User: My target is a META domain-containing protein from Dyadobacter: MLTLALANLSCRQEASLQRDLELTGSWKLESIVEDNVQMPATNNQLVTSMVFKDKGELEARTASNFISGYYETGQQNTMQIAGGGTQRTETAWGERFINALPAIDHYELKPDRLILYYQNTNQLIFSRMIQ
The starting binder is a nanobody: QVQLQESGGGLVQAGGSLRLSCAASGRTDSINIVGWFRQAPGTEREFVAAINWNSGRAYYADSVKGRFTISIDKAKNTVYLQMNSLKPEDTAVYYCAAKARTSSGTSVQYWGQGTQVTVSS

Structure prediction before any mutation:
């Protein structure tokens, strides 16, 4: 039944890829890259996460704080994030994460990896959370 | 570089309406998005609504959708939050926030001082 078996395999593969590559959902922060230095999360830091909701609402959490906000995406994987939250004391790692959020300007999305870029080549590297 | 001043808060009965204003000044040509956040005592500050300064696209938290409307008057550099069908749980300090580009091309978020909204039952 396919439109030419879905017109051709290219159309079918493209539709499947789009379904697999969804920004929405829950993401766990695995590492931060600043000035080409990768700082992986320790086991105690793996609670840092972000949730992208389907209508632009955003939540983010560290061990100490909760952030509510919004996001917007555009062409060529541009992204803007704004948020506000509690101001409890952070570790240095949590502080880097929170300070990076307003500076994020684009992203790279793979099925189980999300990279958010800030201040040129700095990165927040996430894995998808399985609920 | 960007200054924000909220106004329009006050005391209102449940079911009533208020309109908040956020007047922006300074380097307003650098503003990209303006939004409203709120915080009640003992709670987390939470997102309420935002509007893209250039496109006019609006975003809302689920808790306010259908009751609140955000809009912009670019000639006055002012963003409005029309709040209808107010409930006691809407009681909070409402903060305006603006995301704006710096000269280096990165973005920074600026905050206003807040305006109190109190909804009595």
């Amino acid at each position: 039944m396919l439109t030419l078996a879905l017109a051709n395999l290219s159309c079918r593969q493209e539709a499947s890829l789009q379904r697999d590559l969804e920004l929405t959902g829950s993401w766990k922060l695995e590492s931060i890259v600043e000035d080409n230095v990768q700082m992986p999360a320790t086991n105690n830091q793996l609670v840092t996460s972000m949730v992208f909701k389907d209508k632009g609402e955003l939540e983010a959490r560290t061990a100490s704080n909760f952030i509510s906000g919004y996001y917007e995406t555009g062409q060529q994987n541009t992204m803007q994030i704004a948020g506000g939250g509690t101001q409890r004391t952070e570790t240095a790692w949590g502080e880097r994460f929170i300070n990076a959020l307003p500076a994020i300007d684009h992203y790279e999305l793979k099925p189980d990896r999300l990279i958010l870029y800030y201040q040129n080549t700095n990165q927040l590297i996430f894995s998808r959370m399985i609920q | 570089q960007v200054q924000l001043q909220e106004s329009g808060g006050g005391l209102v009965q449940a079911g009533g309406s208020l309109r908040l204003s956020c007047a922006a000044s300074g380097r307003t040509d650098s503003i990209n998005i303006v939004g409203w956040f709120r915080q009640a005592p003992g709670t987390e500050r939470e997102f309420v609504a935002a509007i893209n300064w250039n496109s006019g696209r609006a975003y809302y938290a689920d808790s306010v959708k259908g009751r609140f409307t955000i809009s912009i008057d670019k000639a006055k550099n002012t963003v409005y939050l029309q709040m209808n069908s107010l409930k006691p749980e809407d009681t909070a300090v409402y903060y305006c926030a603006a995301k704006a580009r710096t000269s280096s091309g990165t973005s920074v978020q600026y905050w206003g001082q807040g305006t109190q909204v109190t909804v009595s039952s």
How does it sit?

Advisor: All structures and binding effects here are computed, not measured. With each chain numbered sequentially, the binder's framework residues F37, R45, F47 and W111 cover target strands at S68–Y70 and G83–G85. CDR1 reaches target Y70 and Q80, CDR2 meets Y70 and E72, and CDR3 touches I81–G83 and P102.

User: Binder I33, in CDR1, packs against target Y70 and Q80. What does I33→M do?

Advisor: Predicted affinity increases greatly, making this the best design so far. M33 retains only Y70, while binder F47 and D62 gain contacts with target E57. An unbranched, flexible side chain may let the binder settle better.

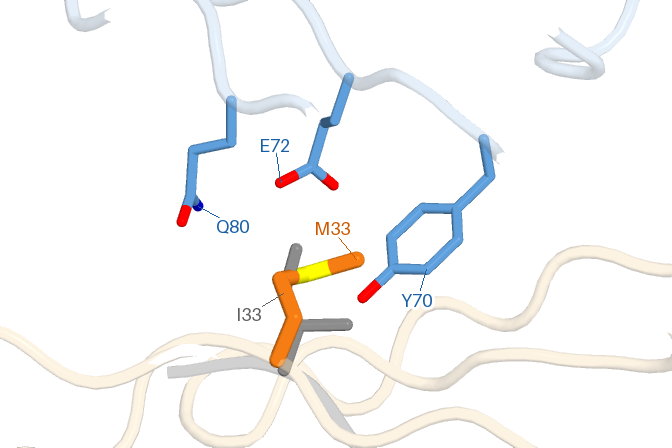
I33→M beside target Y70, E72 and Q80, with the old side chain gray, the new one orange and target residues blue. Here and below, any dashes link polar atoms that lie close in one sampled model; the text counts only contacts that most of the models share.

User: Building on that, what about S30→G + K99→V + S107→K? S30 in CDR1 has no steady contact. In CDR3, K99 touches target I81 and P102, and S107 grazes P102 and A103.

Advisor: The combination is predicted to be advantageous and is carried forward. G30 stays free, while V99 and M33 pack against target Q80. K107 hydrogen-bonds to Q80 and the I104 backbone and lies against A103 and D105. Lysine's reach and charge plausibly suit this acidic spot, but no mutation can be credited alone.

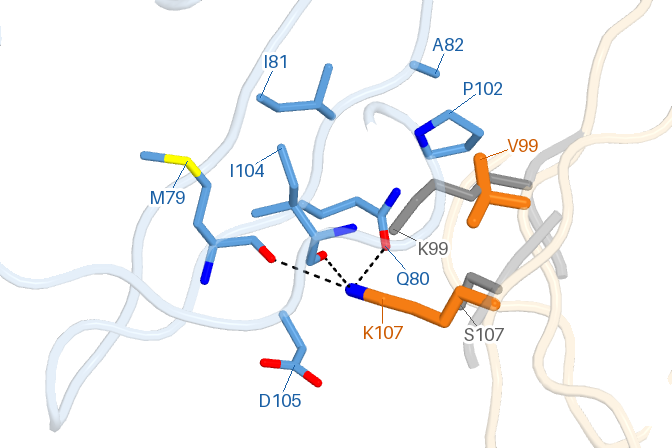
K99→V and S107→K near target Q80, P102, I104 and D105.

User: And N32→Y + N52→L + Y59→M? Binder N32 hydrogen-bonds to target Q80, and N52 and Y59, in CDR2, both do so to E72.

Advisor: Predicted binding is sharply reduced. Y32, L52 and M59 merely pack against target Q80, E72 and Y70, respectively, and binder V99 and K107 stop packing on Q80. Binder R57 gains a salt bridge to E72, which apparently cannot offset the losses.

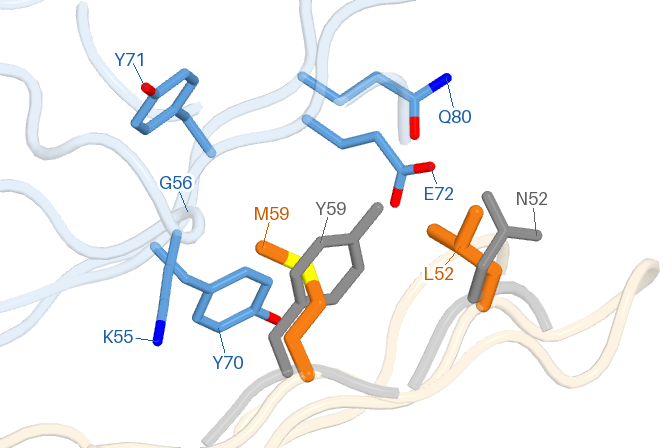
Y59→M and N52→L near target Y70, E72 and Q80.

User: Binder K107 touches target Q80 and A103–D105. How does K107→P fare?

Advisor: It is expected to hurt badly. P107 touches only A103, and binder T106 leaves target Q119. Proline cannot donate hydrogen bonds and may also distort the loop.

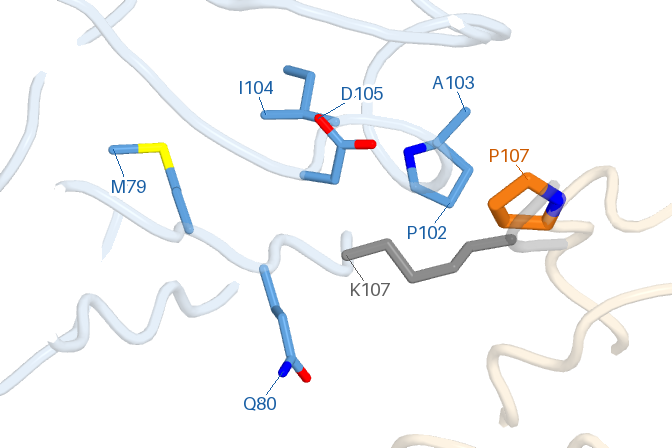
K107→P near target Q80, A103, I104 and D105.

User: What of N52→P + Y59→F + Q109→A? The first two hydrogen-bond to target E72. Q109, in CDR3, packs against target A82 and P102 and bonds to the G83 backbone.

Advisor: This mutant is far less likely to bind, by the model. No reliable pose emerges, so its contacts are unknown. Removing three hydrogen-bonding side chains is a possible cause.

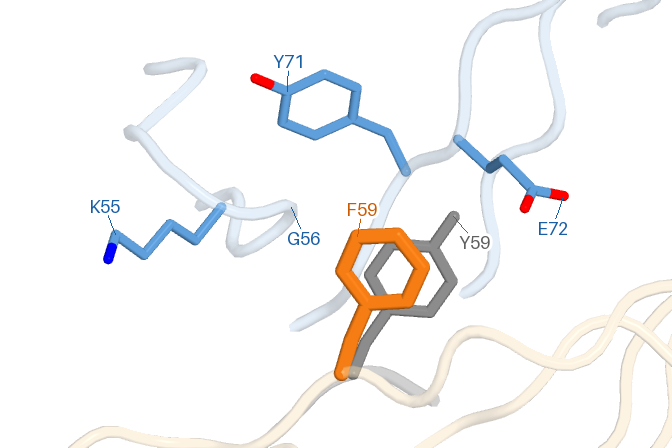
Y59→F near target K55, G56, Y71 and E72, with the mutant laid onto the earlier pose.

User: Binder N54, in CDR2, makes no lasting contact. What happens with N54→G?

Advisor: Predicted binding is essentially unchanged, and N54 stays. Glycine makes no steady contact either, so this side chain seems to matter little.

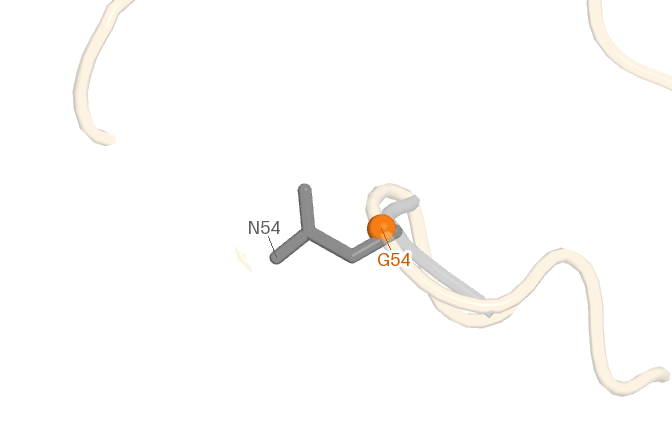
N54→G, with no target residue close enough to draw.

User: How about M33→W + Y59→H + Q109→S? These positions touch target Y70 and Q80, E72, and A82, G83 and P102, respectively.

Advisor: Predicted affinity decreases steeply. W33 adds target E72, H59 shifts to Y70 and the K55 backbone, and S109 keeps only P102. Binder R57 again pairs with E72, while V99 and K107 lose their packing on Q80. Tryptophan may crowd the site and serine may be too short, but their effects cannot be separated.

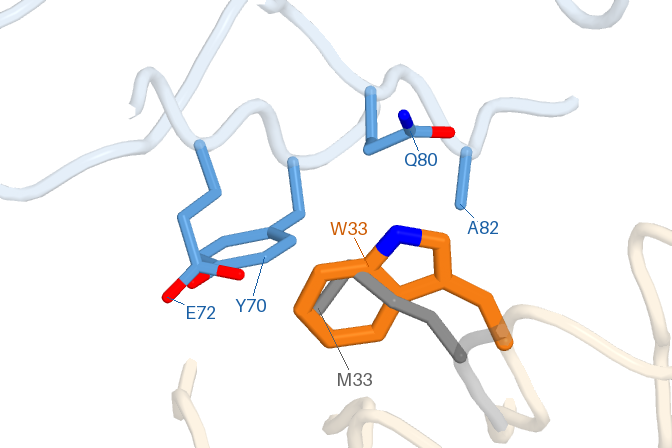
M33→W among target Y70, E72, Q80 and A82.

User: And Q109→H alone, where glutamine meets target A82, G83 and P102?

Advisor: It is predicted to be very damaging. H109 keeps all three partners, including the backbone hydrogen bond. However, binder V99 and K107 lose contacts with target Q80, and D62 with E57. The rigid ring may shift the binder.

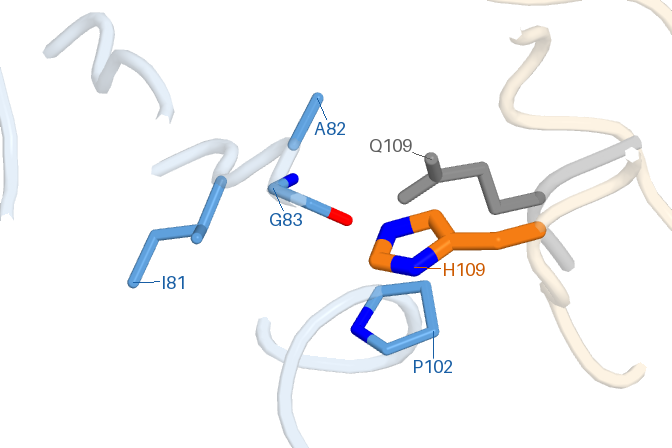
Q109→H beside target I81, A82, G83 and P102.

User: What does Q109→I do at that same site?

Advisor: Predicted binding is reduced, though less severely. I109 touches only target P102, and the same Q80 and E57 contacts disappear. Since histidine keeps the G83 bond yet fares worse, glutamine's slim shape probably matters beyond that bond.

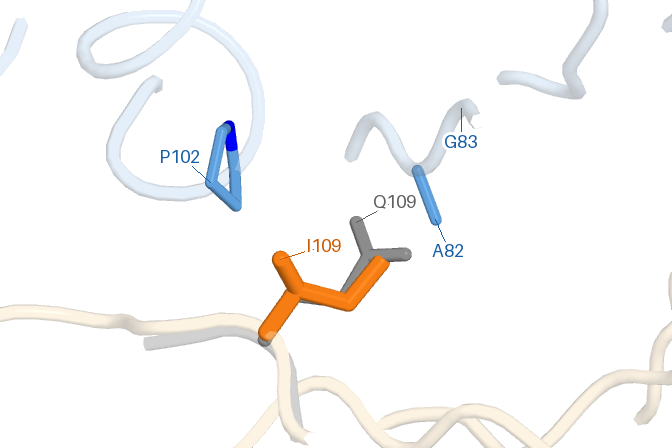
Q109→I beside target A82, G83 and P102.

User: Binder T102, in CDR3, has no steady target contact. What about T102→S?

Advisor: Predicted affinity increases, and this becomes the best design so far. S102 has no steady contact either, but binder M33 and F37 now reach target A82, and Y59 trades its E72 hydrogen bond for packing on Y70. The effect looks indirect, perhaps through loop shape.

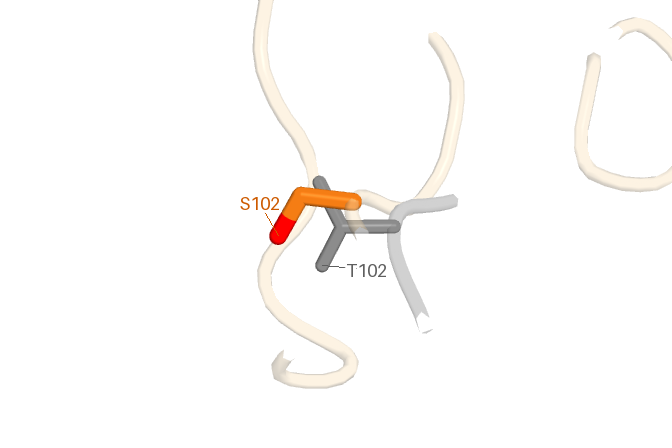
T102→S, with no target residue near enough to show.

User: Binder N52 still hydrogen-bonds to target E72. What follows from N52→S?

Advisor: The mutant is much less likely to bind, by the model. S52 only brushes E72, while binder F37 loses target A82 and V99 loses P102. Serine is probably too short to hold the carboxylate.

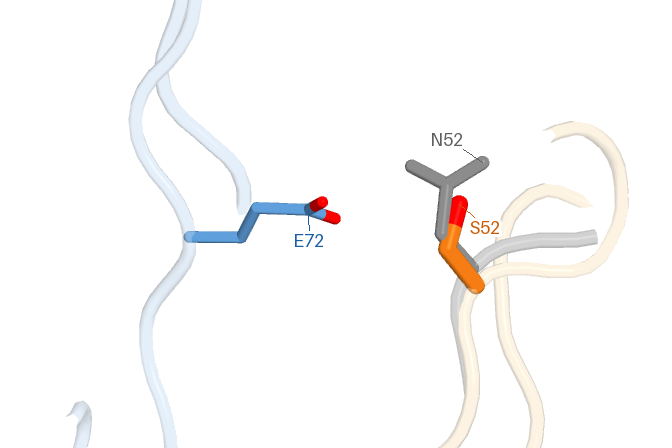
N52→S beside target E72.

User: And M33→Q + T106→S + K107→L? M33 packs against target Y70, Q80 and A82, and T106 against Q119. K107 touches Q80, A103 and I104 and forms a salt bridge with D105.

Advisor: Together they are expected to hurt greatly. The binder adopts a different pose, with Q33 at target I81 and P102, S106 free, and L107 at target N99, Y118 and Q119. Losing both methionine's packing and lysine's charge may unseat it.

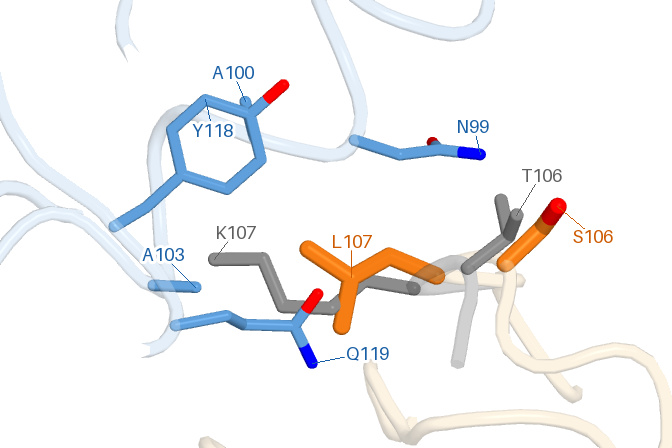
K107→L and T106→S near target N99, Y118 and Q119, with the old binder laid onto the new pose.

User: What about M33→I, restoring the starting residue where methionine touches target Y70, Q80 and A82?

Advisor: Predicted affinity decreases markedly. I33 keeps Y70 and Q80, but both it and binder F37 miss A82. Y59 regains its E72 hydrogen bond and leaves Y70. Methionine's advantage thus appears in two backgrounds, probably reflecting reach and flexibility.

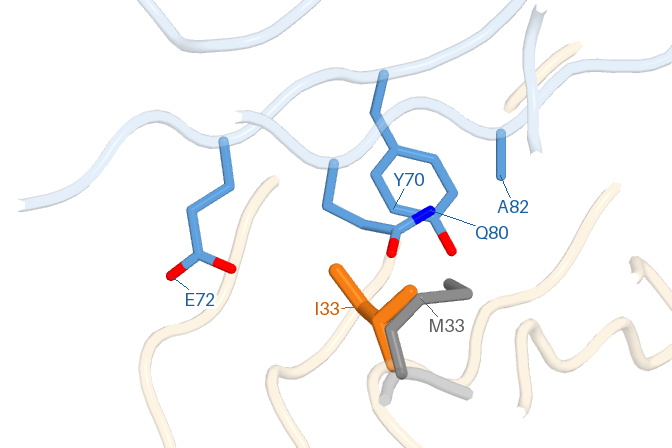
M33→I among target Y70, E72, Q80 and A82.

User: Binder R101, in CDR3, forms a salt bridge with target D105. How does R101→N fare?

Advisor: It is predicted to be tolerated, with no clear gain, so R101 stays. N101 makes no steady contact, and binder N32 loses its hydrogen bond to target Q80. The bridge may be dispensable because K107 also pairs with D105.

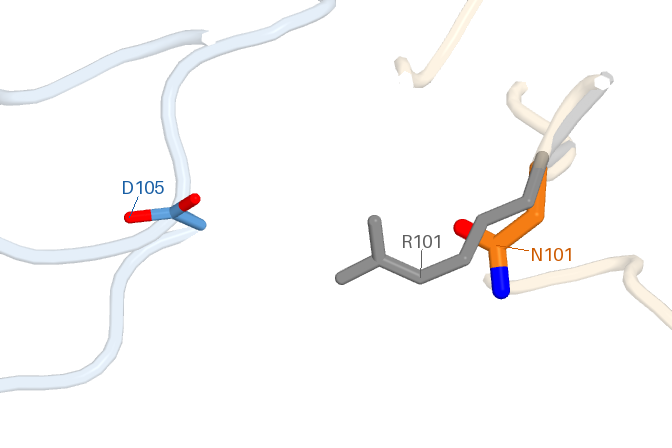
R101→N near target D105.

User: And K107→W, replacing the lysine that bonds to target Q80, I104 and D105?

Advisor: Predicted binding is heavily reduced. W107 packs against Q80, A103 and D105 but forms no hydrogen bond or salt bridge. Binder M33 also loses Q80 and A82. Bulk apparently cannot replace lysine's polar contacts.

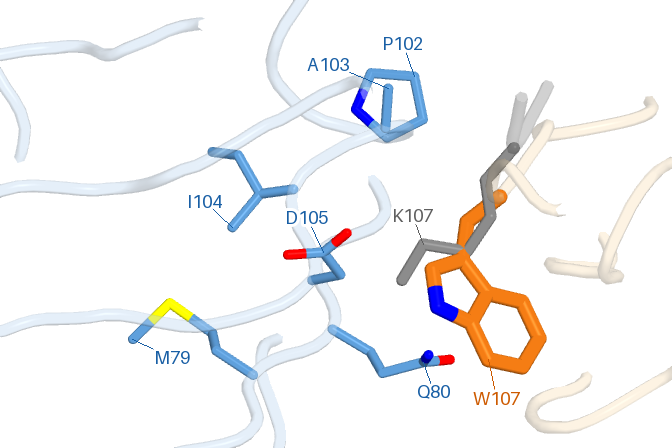
K107→W near target Q80, A103, I104 and D105.

User: Which design comes out best overall?

Advisor: The one carrying S30→G + I33→M + K99→V + T102→S + S107→K: QVQLQESGGGLVQAGGSLRLSCAASGRTDGINMVGWFRQAPGTEREFVAAINWNSGRAYYADSVKGRFTISIDKAKNTVYLQMNSLKPEDTAVYYCAAVARSSSGTKVQYWGQGTQVTVSS
Its modelled interface is confident, and predicted binding is greatly improved over the start.

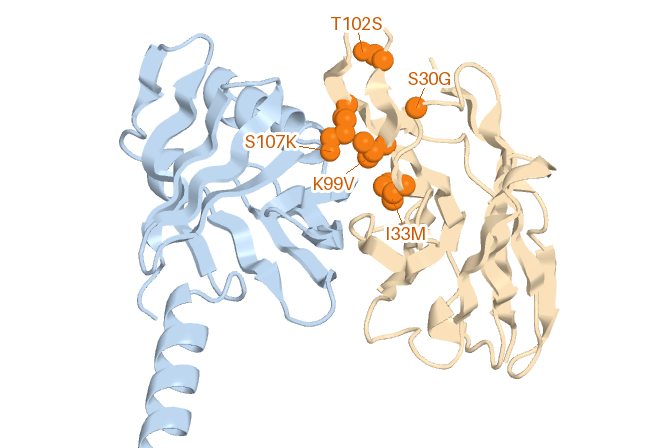
The whole final complex, with the target pale blue, the binder pale orange and side chains differing from the start as orange spheres.

User: What does this target want from a binder?

Advisor: The predictions favor flexible, hydrophobic methionine at binder position 33, spanning target Y70, Q80 and A82. They favor asparagine at 52 to hydrogen-bond with E72, lysine at 107 to engage Q80, I104 and D105, and glutamine at 109 to fit against A82, G83 and P102. Serine is preferred to threonine at 102, apparently indirectly.

Binder F37, F47 and W111 cover the target's glycine-rich strands, although no mutant tests them. Y59 and V99 add packing but change only in combinations, while positions 54 and 101 look permissive.

The predictions argue against isoleucine at 33, shortening 52 to serine, proline or tryptophan at 107, and histidine or isoleucine at 109. Many of the weaker mutants lose contacts with target Q80, so that network looks worth preserving.